# Editing a nanobody against a Sphingomonas CsgD family regulator

The binder covered a mostly helical surface of the target, a DNA-binding CsgD family transcriptional regulator from Sphingomonas. Charged side chains lay there beside a hydrophobic patch of leucine, methionine and alanine.

Target sequence: MSVHLTDREREVLGLVVDGLSSKQVAMALSISPRTVEGHIEHLRLKLGAANRCHMVFIATSLGLLKR

Starting nanobody: QVQLVESGGGLVRTGGSLRLSCAASGSGIDFILAKWYRQAPGLQREWIATIYGSGAVEYASSVEGRFTGSRENEETVYLYLNNLEPEDTAVYYCEVTDRRTLNRYWGQGTQVTVSS

Predicted structure:
Amino acid sequence: MSVHLTDREREVLGLVVDGLSSKQVAMALSISPRTVEGHIEHLRLKLGAANRCHMVFIATSLGLLKR
Amino acid sequence: QVQLVESGGGLVRTGGSLRLSCAASGSGIDFILAKWYRQAPGLQREWIATIYGSGAVEYASSVEGRFTGSRENEETVYLYLNNLEPEDTAVYYCEVTDRRTLNRYWGQGTQVTVSS
Repeated sequence: MSVHLTDREREVLGLVVDGLSSKQVAMALSISPRTVEGHIEHLRLKLGAANRCHMVFIATSLGLLKR
Repeated sequence: QVQLVESGGGLVRTGGSLRLSCAASGSGIDFILAKWYRQAPGLQREWIATIYGSGAVEYASSVEGRFTGSRENEETVYLYLNNLEPEDTAVYYCEVTDRRTLNRYWGQGTQVTVSS
């Protein structure tokens, strides 16, 4: 299954992978924490993740972030 | 290639002030966030402040009220160190996250020495 991420989704995912809370992600991106939670939920569903930790594992395993 | 440079350190007396800066040299970096750390000899690095892309700043309790972080622009942040004490002596590092690549960059650090 190929996964396509928008620029905003990549930004959110990258910060979550780095261990930021939803509030911290919101402050980094100048958006509301509620909007961040929406992005996280959408990312979780796109990646087929059971929870936030599983999402981080999947994102790292699939190499979805350039590093 | 992005190169991150901390500057503004030096020798100051107790009660003195310094302004540290952290700037990218190179094209097109946009700091989504920047973190300031310090490391005294023989100790682990201590997180002291995070400056977010929005301009919001979080501080460690050890420096809150004395240090002020600010964002100049997408490529430069400052840390103002006020009312310095000898225990603030350390090498100060900036770690930034680039919006485009989500890579993290460190500089080599800038030495702050506070004499009594």

Numbering runs sequentially along each chain, without an antibody scheme. All structures and outcomes were computed rather than measured, with each edit's effect inferred from the predicted interface.

Initially, the binder's CDR1 met target Leu15, Leu20, Ala28 and Leu29. CDR2 covered Gln24, Met27, Ala28 and Ser30, while CDR3 reached Arg10, Glu11 and Asp18. Each variant was compared with the baseline, the best design up to that point.

## 1. Ile32→Phe and Thr101→Asp

This variant was predicted to bind about as well as the baseline, which was retained. In CDR1, Ile32 had packed against target Leu15, Ala28 and Leu29, whereas phenylalanine met Glu11 and Leu29. In CDR3, Thr101 had grazed target Arg10 and Lys66, and aspartate made no steady contact. Binder Arg99 lost its salt bridge to Glu11, and Arg104 its packing on Asp18, at no evident net cost.

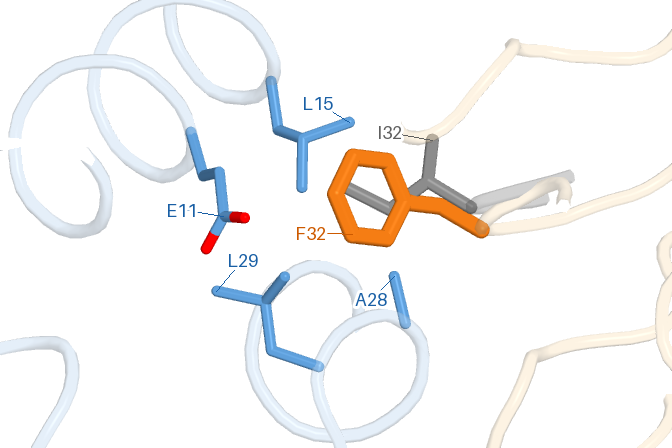
Ile32→Phe, with the old side chain gray, the new one orange and target Glu11, Leu15, Ala28 and Leu29 blue. These views use one predicted model apiece and draw its polar contacts as dashes; some don't hold up in repeat predictions, and the text doesn't count them.

## 2. Phe31→Ile and Ser54→Asn

These edits rendered the binder more potent in the prediction and entered the baseline. Position 31 in CDR1 made no steady contact before or after. In CDR2, Asn54 kept serine's packing on target Met27 and Ser30 and the backbone-to-backbone hydrogen bond with Met27, but dropped a second bond to that backbone. Binder Arg104 also loosened from Asp18. The contacts did not explain the gain.

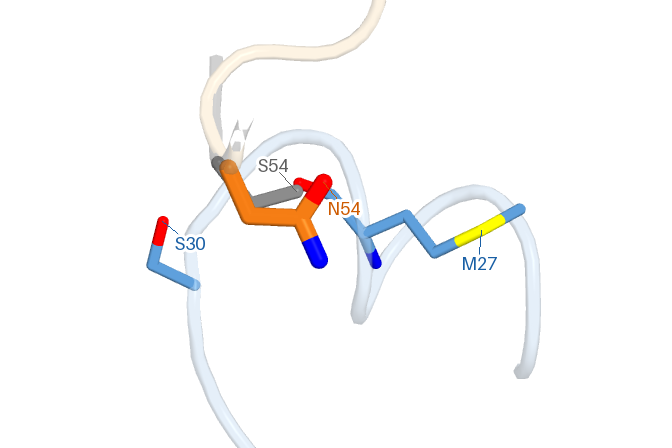
Ser54→Asn beside target Met27 and Ser30.

## 3. Tyr52→Phe and Glu58→Thr

The binder with these CDR2 edits was predicted to underperform the baseline badly. Tyr52 had hydrogen-bonded to target Gln24 and packed on Gln24, Met27 and Ala28, while Glu58 brushed Gln24 and Met27. The variant docked differently, with Phe52 on Glu11, Gly14 and Leu15, and Thr58 on Arg10. Tyrosine's hydroxyl may have helped fix the original orientation, although the glutamate was lost too.

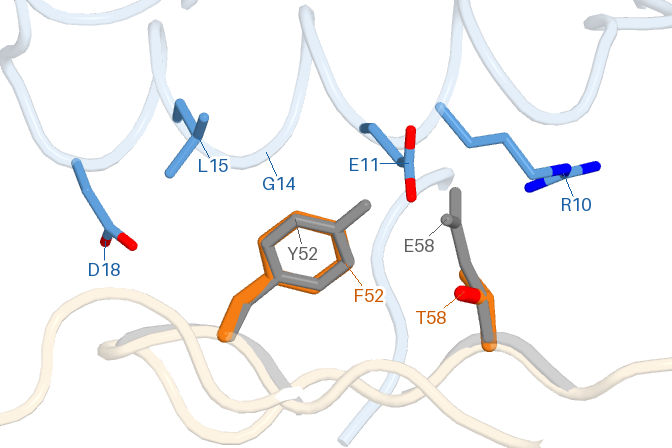
Tyr52→Phe and Glu58→Thr near target Arg10, Glu11, Gly14, Leu15 and Asp18, with the old binder laid onto the new pose.

## 4. Glu58→Ser and Arg104→Glu

Edited this way, the binder was expected to bind far less strongly. Glu58 had only lightly touched target Gln24 and Met27, as had CDR3's Arg104 with Asp18, yet the variant could not be placed reliably. Putting a negative charge near Asp18 was a plausible cause.

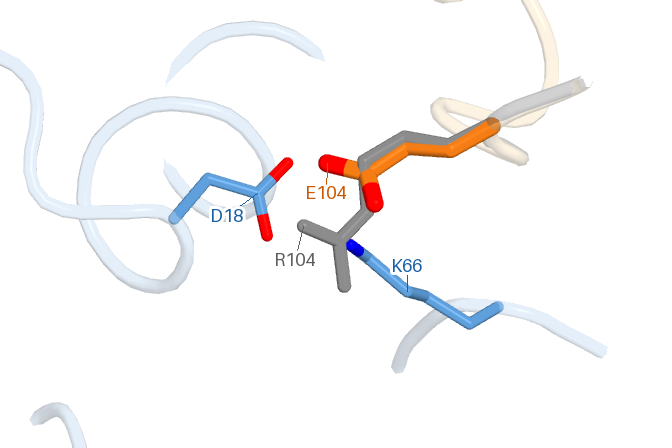
Arg104→Glu near target Asp18 and Lys66, overlaid on the earlier design's pose.

## 5. Asn54→Leu and Arg104→Asp

Modelled engagement of the target waned sharply with this pair, and no dependable pose emerged. Leucine replaced a small polar residue lying against target Met27 and Ser30, and aspartate again put an acid where arginine had approached Asp18. Either poor fit or repulsion could have been responsible.

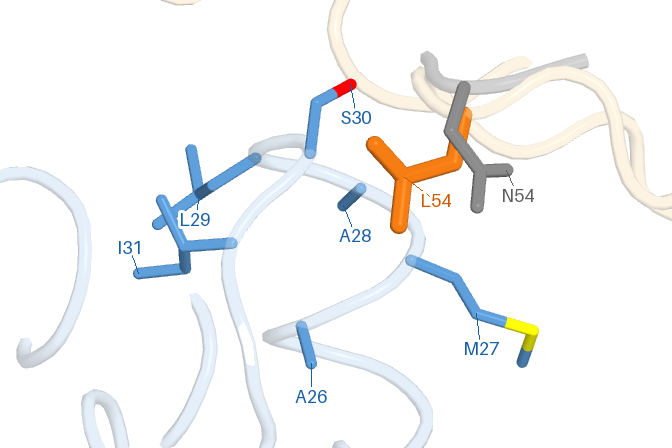
Asn54→Leu beside target residues Ala26 through Ile31, overlaid on the earlier design's pose.

## 6. Arg100→Lys and Asn103→Arg

This CDR3 variant was predicted to bind more avidly and became the baseline. Lys100 preserved the hydrogen bond from its backbone to target Arg10, an interaction that does not require a particular side chain. Asn103 had scarcely reached target Arg67, but the longer Arg103 packed against it. Arginines can stack despite their like charges, so this contact may have helped, though neither edit was tested alone.

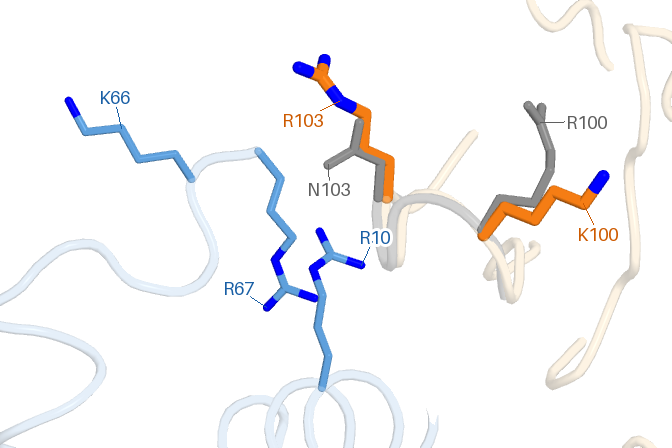
Asn103→Arg and Arg100→Lys with target Arg10, Lys66 and Arg67.

## 7. Ala56→Glu and Arg99→His

These edits left the binder neither more nor less potent in the prediction, and were not adopted. In CDR2, Glu56 packed on target Met27 as alanine had. In CDR3, His99 kept arginine's packing on target Glu11 and exchanged the salt bridge for a hydrogen bond, suggesting that a well-placed donor could suffice.

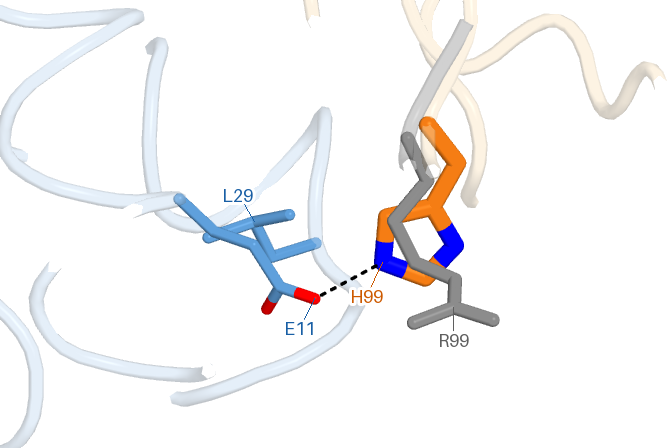
Arg99→His with target Glu11 and Leu29.

## 8. Lys100→Arg and Arg104→Ser

The binder with this pair fell far short of the baseline in predicted binding. Its pose shifted, position 100 lost the backbone hydrogen bond to target Arg10, and Ser104 lacked even arginine's light contact with Asp18. Binder Ala56 also left Met27. Because earlier baselines had tolerated Arg100, removing the positive charge at 104 was the likelier cause.

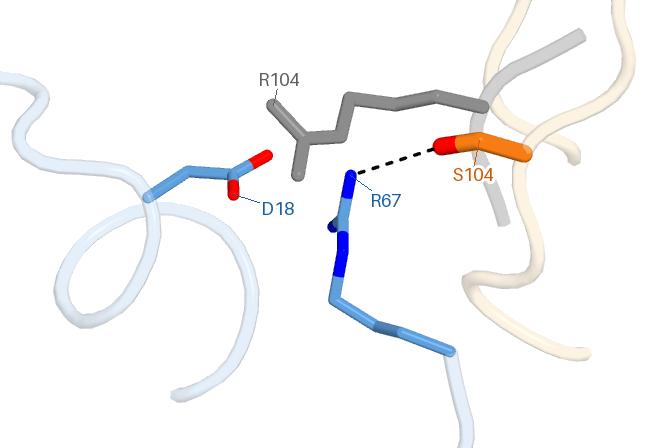
Arg104→Ser near target Asp18 and Arg67.

## 9. Tyr52→Lys and Glu58→Trp

With these edits, the binder was expected to hold the target much more weakly, and its placement became uncertain. Lysine lacked the ring that had covered target Gln24, Met27 and Ala28. Tryptophan added considerable bulk where Glu58 had just skimmed Gln24 and Met27. Either could have disrupted the fit of CDR2.

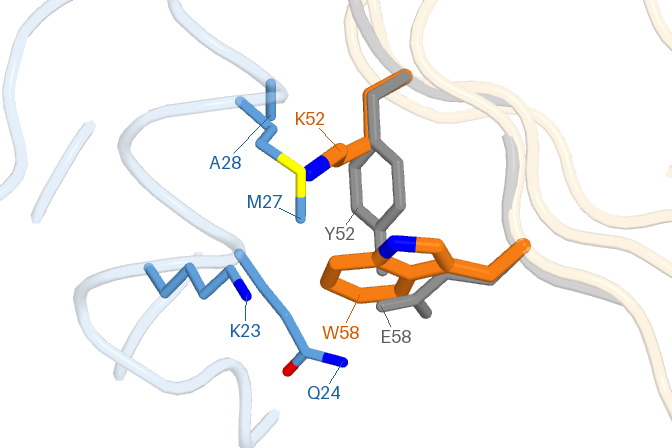
Tyr52→Lys and Glu58→Trp near target Lys23, Gln24, Met27 and Ala28, overlaid on the earlier design's pose.

## 10. Ile29→Val and Leu33→Val

Predicted engagement intensified with these CDR1 edits, and both were carried forward. Position 29 made no steady contact with either side chain. Leu33 had packed on target Leu20, while the shorter valine lightly touched Leu15, Leu20 and Ala28. Elsewhere, binder Arg104 gained a salt bridge with target Asp18. Trimming CDR1 may have let the neighbouring CDR3 settle more closely.

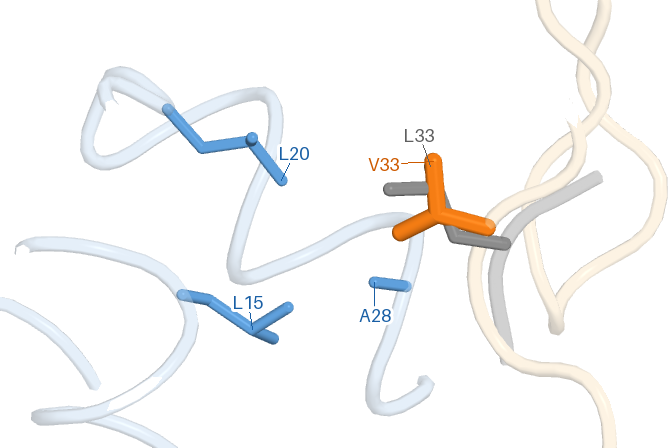
Leu33→Val with target Leu15, Leu20 and Ala28.

## 11. Tyr52→Arg and Arg99→Gly

This variant was predicted to bind far less avidly than the baseline and yielded no reliable complex. Arginine brought a charge to tyrosine's partly hydrophobic site on target Gln24, Met27 and Ala28. Glycine removed the side chain that had paired with target Glu11. With two contact regions altered, their contributions could not be separated.

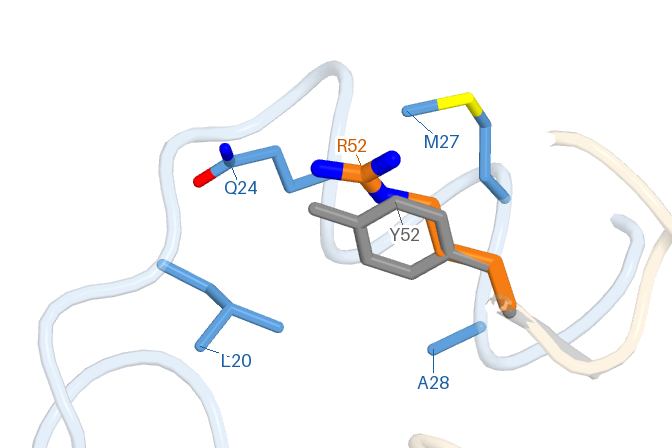
Tyr52→Arg near target Leu20, Gln24, Met27 and Ala28, overlaid on the earlier design's pose.

## 12. Asn54→Ile and Arg99→Glu

These edits made the modelled binder much less potent, leaving its pose unresolved. Glutamate replaced the salt-bridge partner of target Glu11 with a like charge. Isoleucine, branched close to its backbone, may also have disturbed the hydrogen bond that Asn54 had made with the Met27 backbone.

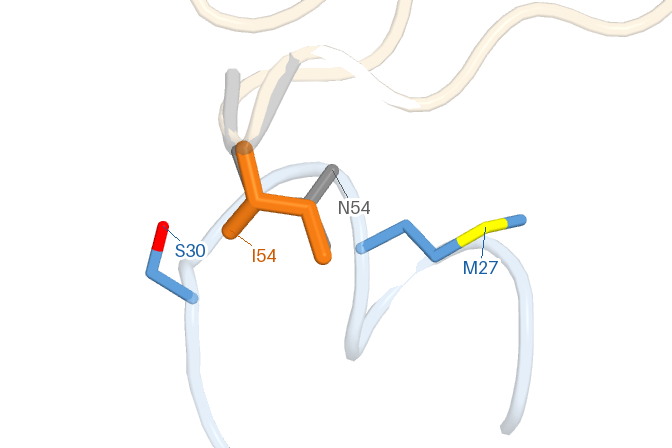
Asn54→Ile beside target Met27 and Ser30, overlaid on the earlier design's pose.

## 13. Gly53→Leu and Glu58→Asn

The binder with these CDR2 edits was predicted to trail the baseline by a wide margin, with no convincing placement. Gly53 had skimmed target Met27, Ala28 and Ser30, perhaps leaving little room for leucine. Glu58 was hydrogen-bonded to target Gln24 in this baseline, and the shorter asparagine may not have reached it.

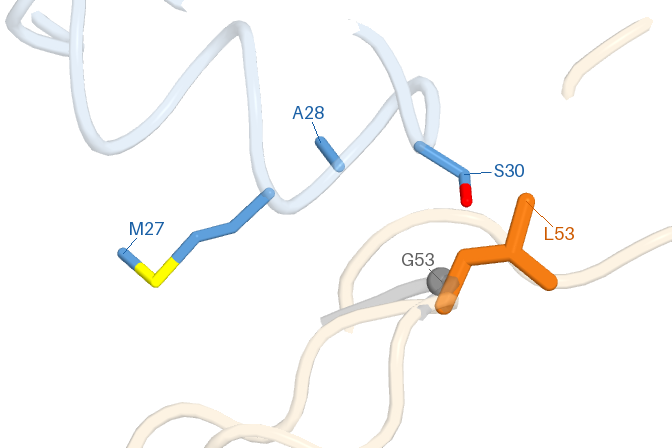
Gly53→Leu with target Met27, Ala28 and Ser30.

## 14. Asn54→Phe and Arg104→Glu

Edited at these positions, the binder was expected to bind far less strongly and had no trustworthy pose. Phenylalanine put a large ring where asparagine had fitted against target Met27 and Ser30. Glutamate could not replace the Arg104 salt bridge and probably repelled target Asp18. Any attraction to nearby target Arg67 was apparently insufficient to rescue the pair.

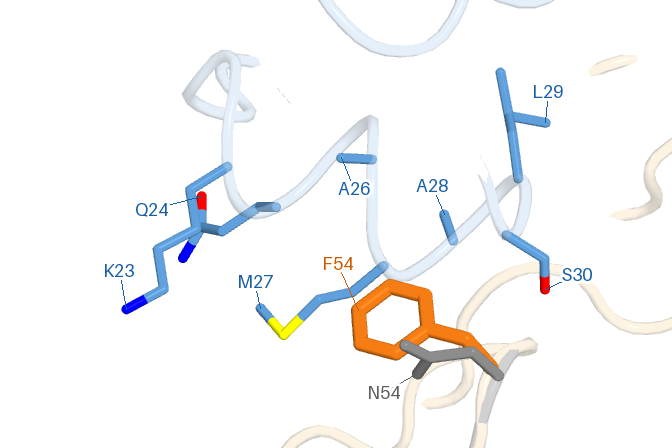
Asn54→Phe near target Lys23, Gln24 and Ala26 through Ser30, overlaid on the earlier design's pose.

## 15. Asn54→His and Arg99→Lys

Computed engagement dropped steeply with this pair. His54 still packed on target Ser30 but lost both the packing and the backbone hydrogen bond with Met27. Lys99 only grazed target Glu11, so keeping the charge did not keep the salt bridge. Binder Ala56 also lost Met27, while Ile32 gained contact with Leu29. Both loops appeared sensitive to side-chain shape.

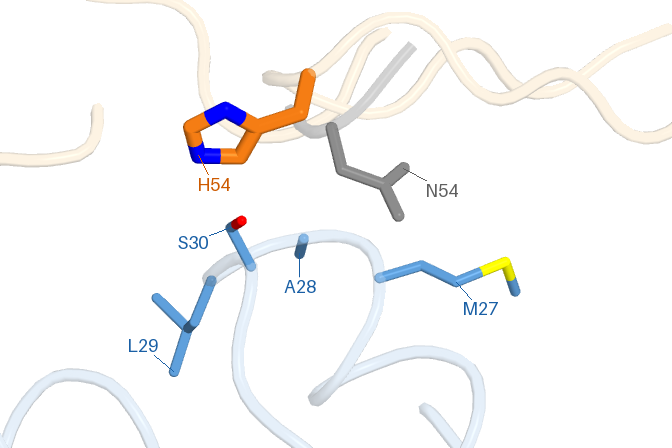
Asn54→His beside target Met27, Ala28, Leu29 and Ser30.

## 16. Leu102→Phe and Arg104→Asn

This CDR3 variant was predicted to bind much less avidly than the baseline. Phe102 retained leucine's packing on target Glu11 and the hydrogen bond from its backbone to Arg67, but lost Arg10. Neutral Asn104 merely brushed target Asp18 and Arg67, giving up the salt bridge. Both losses could have contributed.

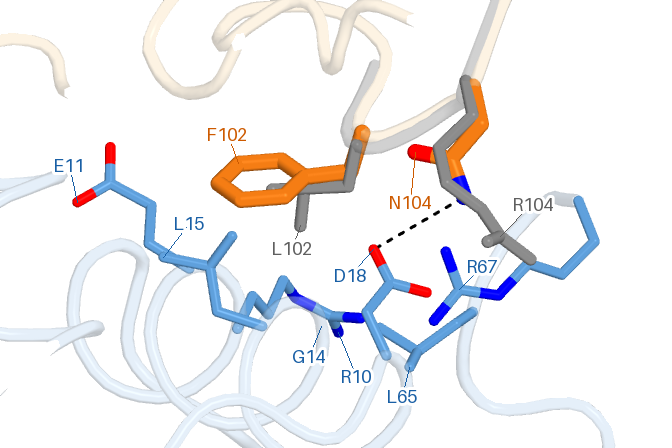
Leu102→Phe and Arg104→Asn with target Arg10, Glu11, Gly14, Leu15, Asp18, Leu65 and Arg67.

## 17. Arg99→Lys and Leu102→Asp

These edits rendered the binder far less potent in the prediction, and no clear binding mode remained. Leu102 had lain against target Arg10 and Glu11, whose side chains offer nonpolar stretches for packing. Aspartate removed that hydrophobic surface and placed an acid beside Glu11, while lysine may again have failed to reproduce the Arg99 salt bridge.

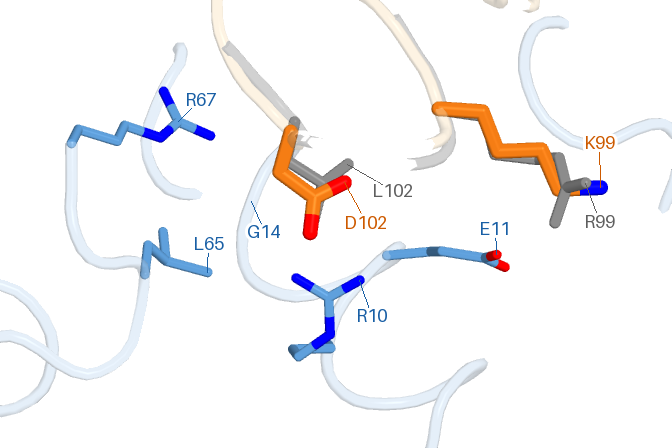
Leu102→Asp and Arg99→Lys near target Arg10, Glu11, Gly14, Leu65 and Arg67, overlaid on the earlier design's pose.

## 18. Tyr52→Asp and Glu58→Tyr

The binder with this pair was predicted to underperform the baseline severely and could not be docked with confidence. Both residues that had hydrogen-bonded to target Gln24 were replaced. Aspartate offered little surface for Met27 and Ala28, and a tyrosine at 58 evidently did not make up for the changes.

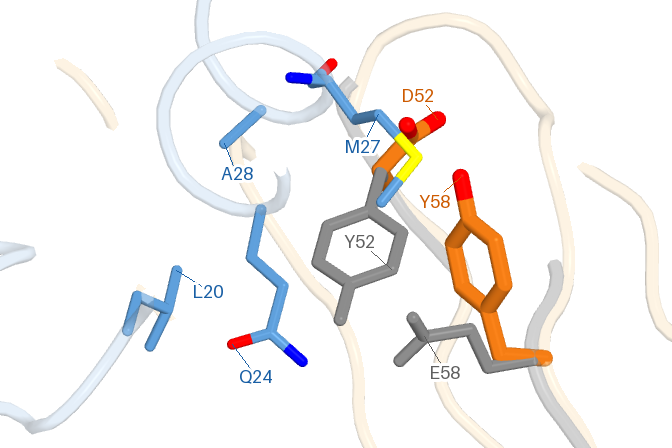
Tyr52→Asp and Glu58→Tyr near target Leu20, Gln24, Met27 and Ala28, overlaid on the earlier design's pose.

## The best design and what the target wants

The best design was variant 10, carrying Ile29→Val, Phe31→Ile, Leu33→Val, Ser54→Asn, Arg100→Lys and Asn103→Arg. It had a confidently modelled interface and was predicted to bind far better than the starting nanobody.

Final sequence: QVQLVESGGGLVRTGGSLRLSCAASGSGVDIIVAKWYRQAPGLQREWIATIYGNGAVEYASSVEGRFTGSRENEETVYLYLNNLEPEDTAVYYCEVTDRKTLRRYWGQGTQVTVSS

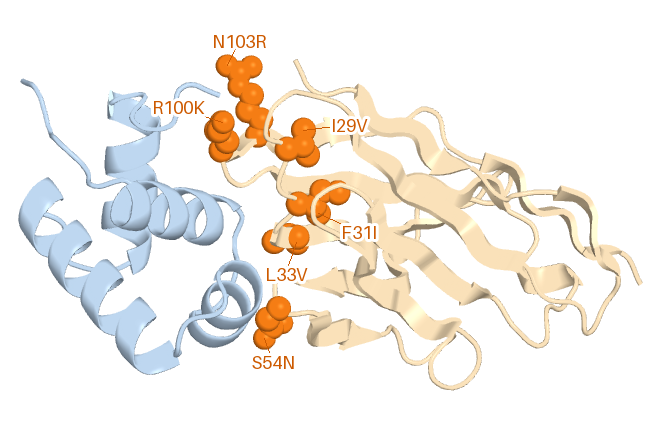
The final complex, with the target pale blue, the binder pale orange and side chains that differ from the start as orange spheres.

Edits always came in pairs, so the preferences at individual positions remained inferences. In CDR2, the predictions favored Tyr52, with its ring over target Met27 and Ala28, and both it and Glu58 hydrogen-bonded to Gln24. They also favored glycine at 53 and a small polar residue at 54, preserving the backbone bond to Met27. In CDR1, they favored modest aliphatic side chains, with Ile32 on target Leu15 and Ala28 and valine at 33.

In CDR3, the predictions favored Arg104 opposite target Asp18 and either arginine or histidine at 99 opposite Glu11. Leu102 supplied hydrophobic packing on Arg10 and Glu11. The backbones of Lys100 and Leu102 bonded to target Arg10 and Arg67 respectively, and Arg103 bonded to the backbone of Lys66.

The predictions argued against replacing Tyr52, Glu58 or Arg104, adding bulk at 53 or 54, using lysine or glycine at 99, and placing acids opposite target Glu11 or Asp18.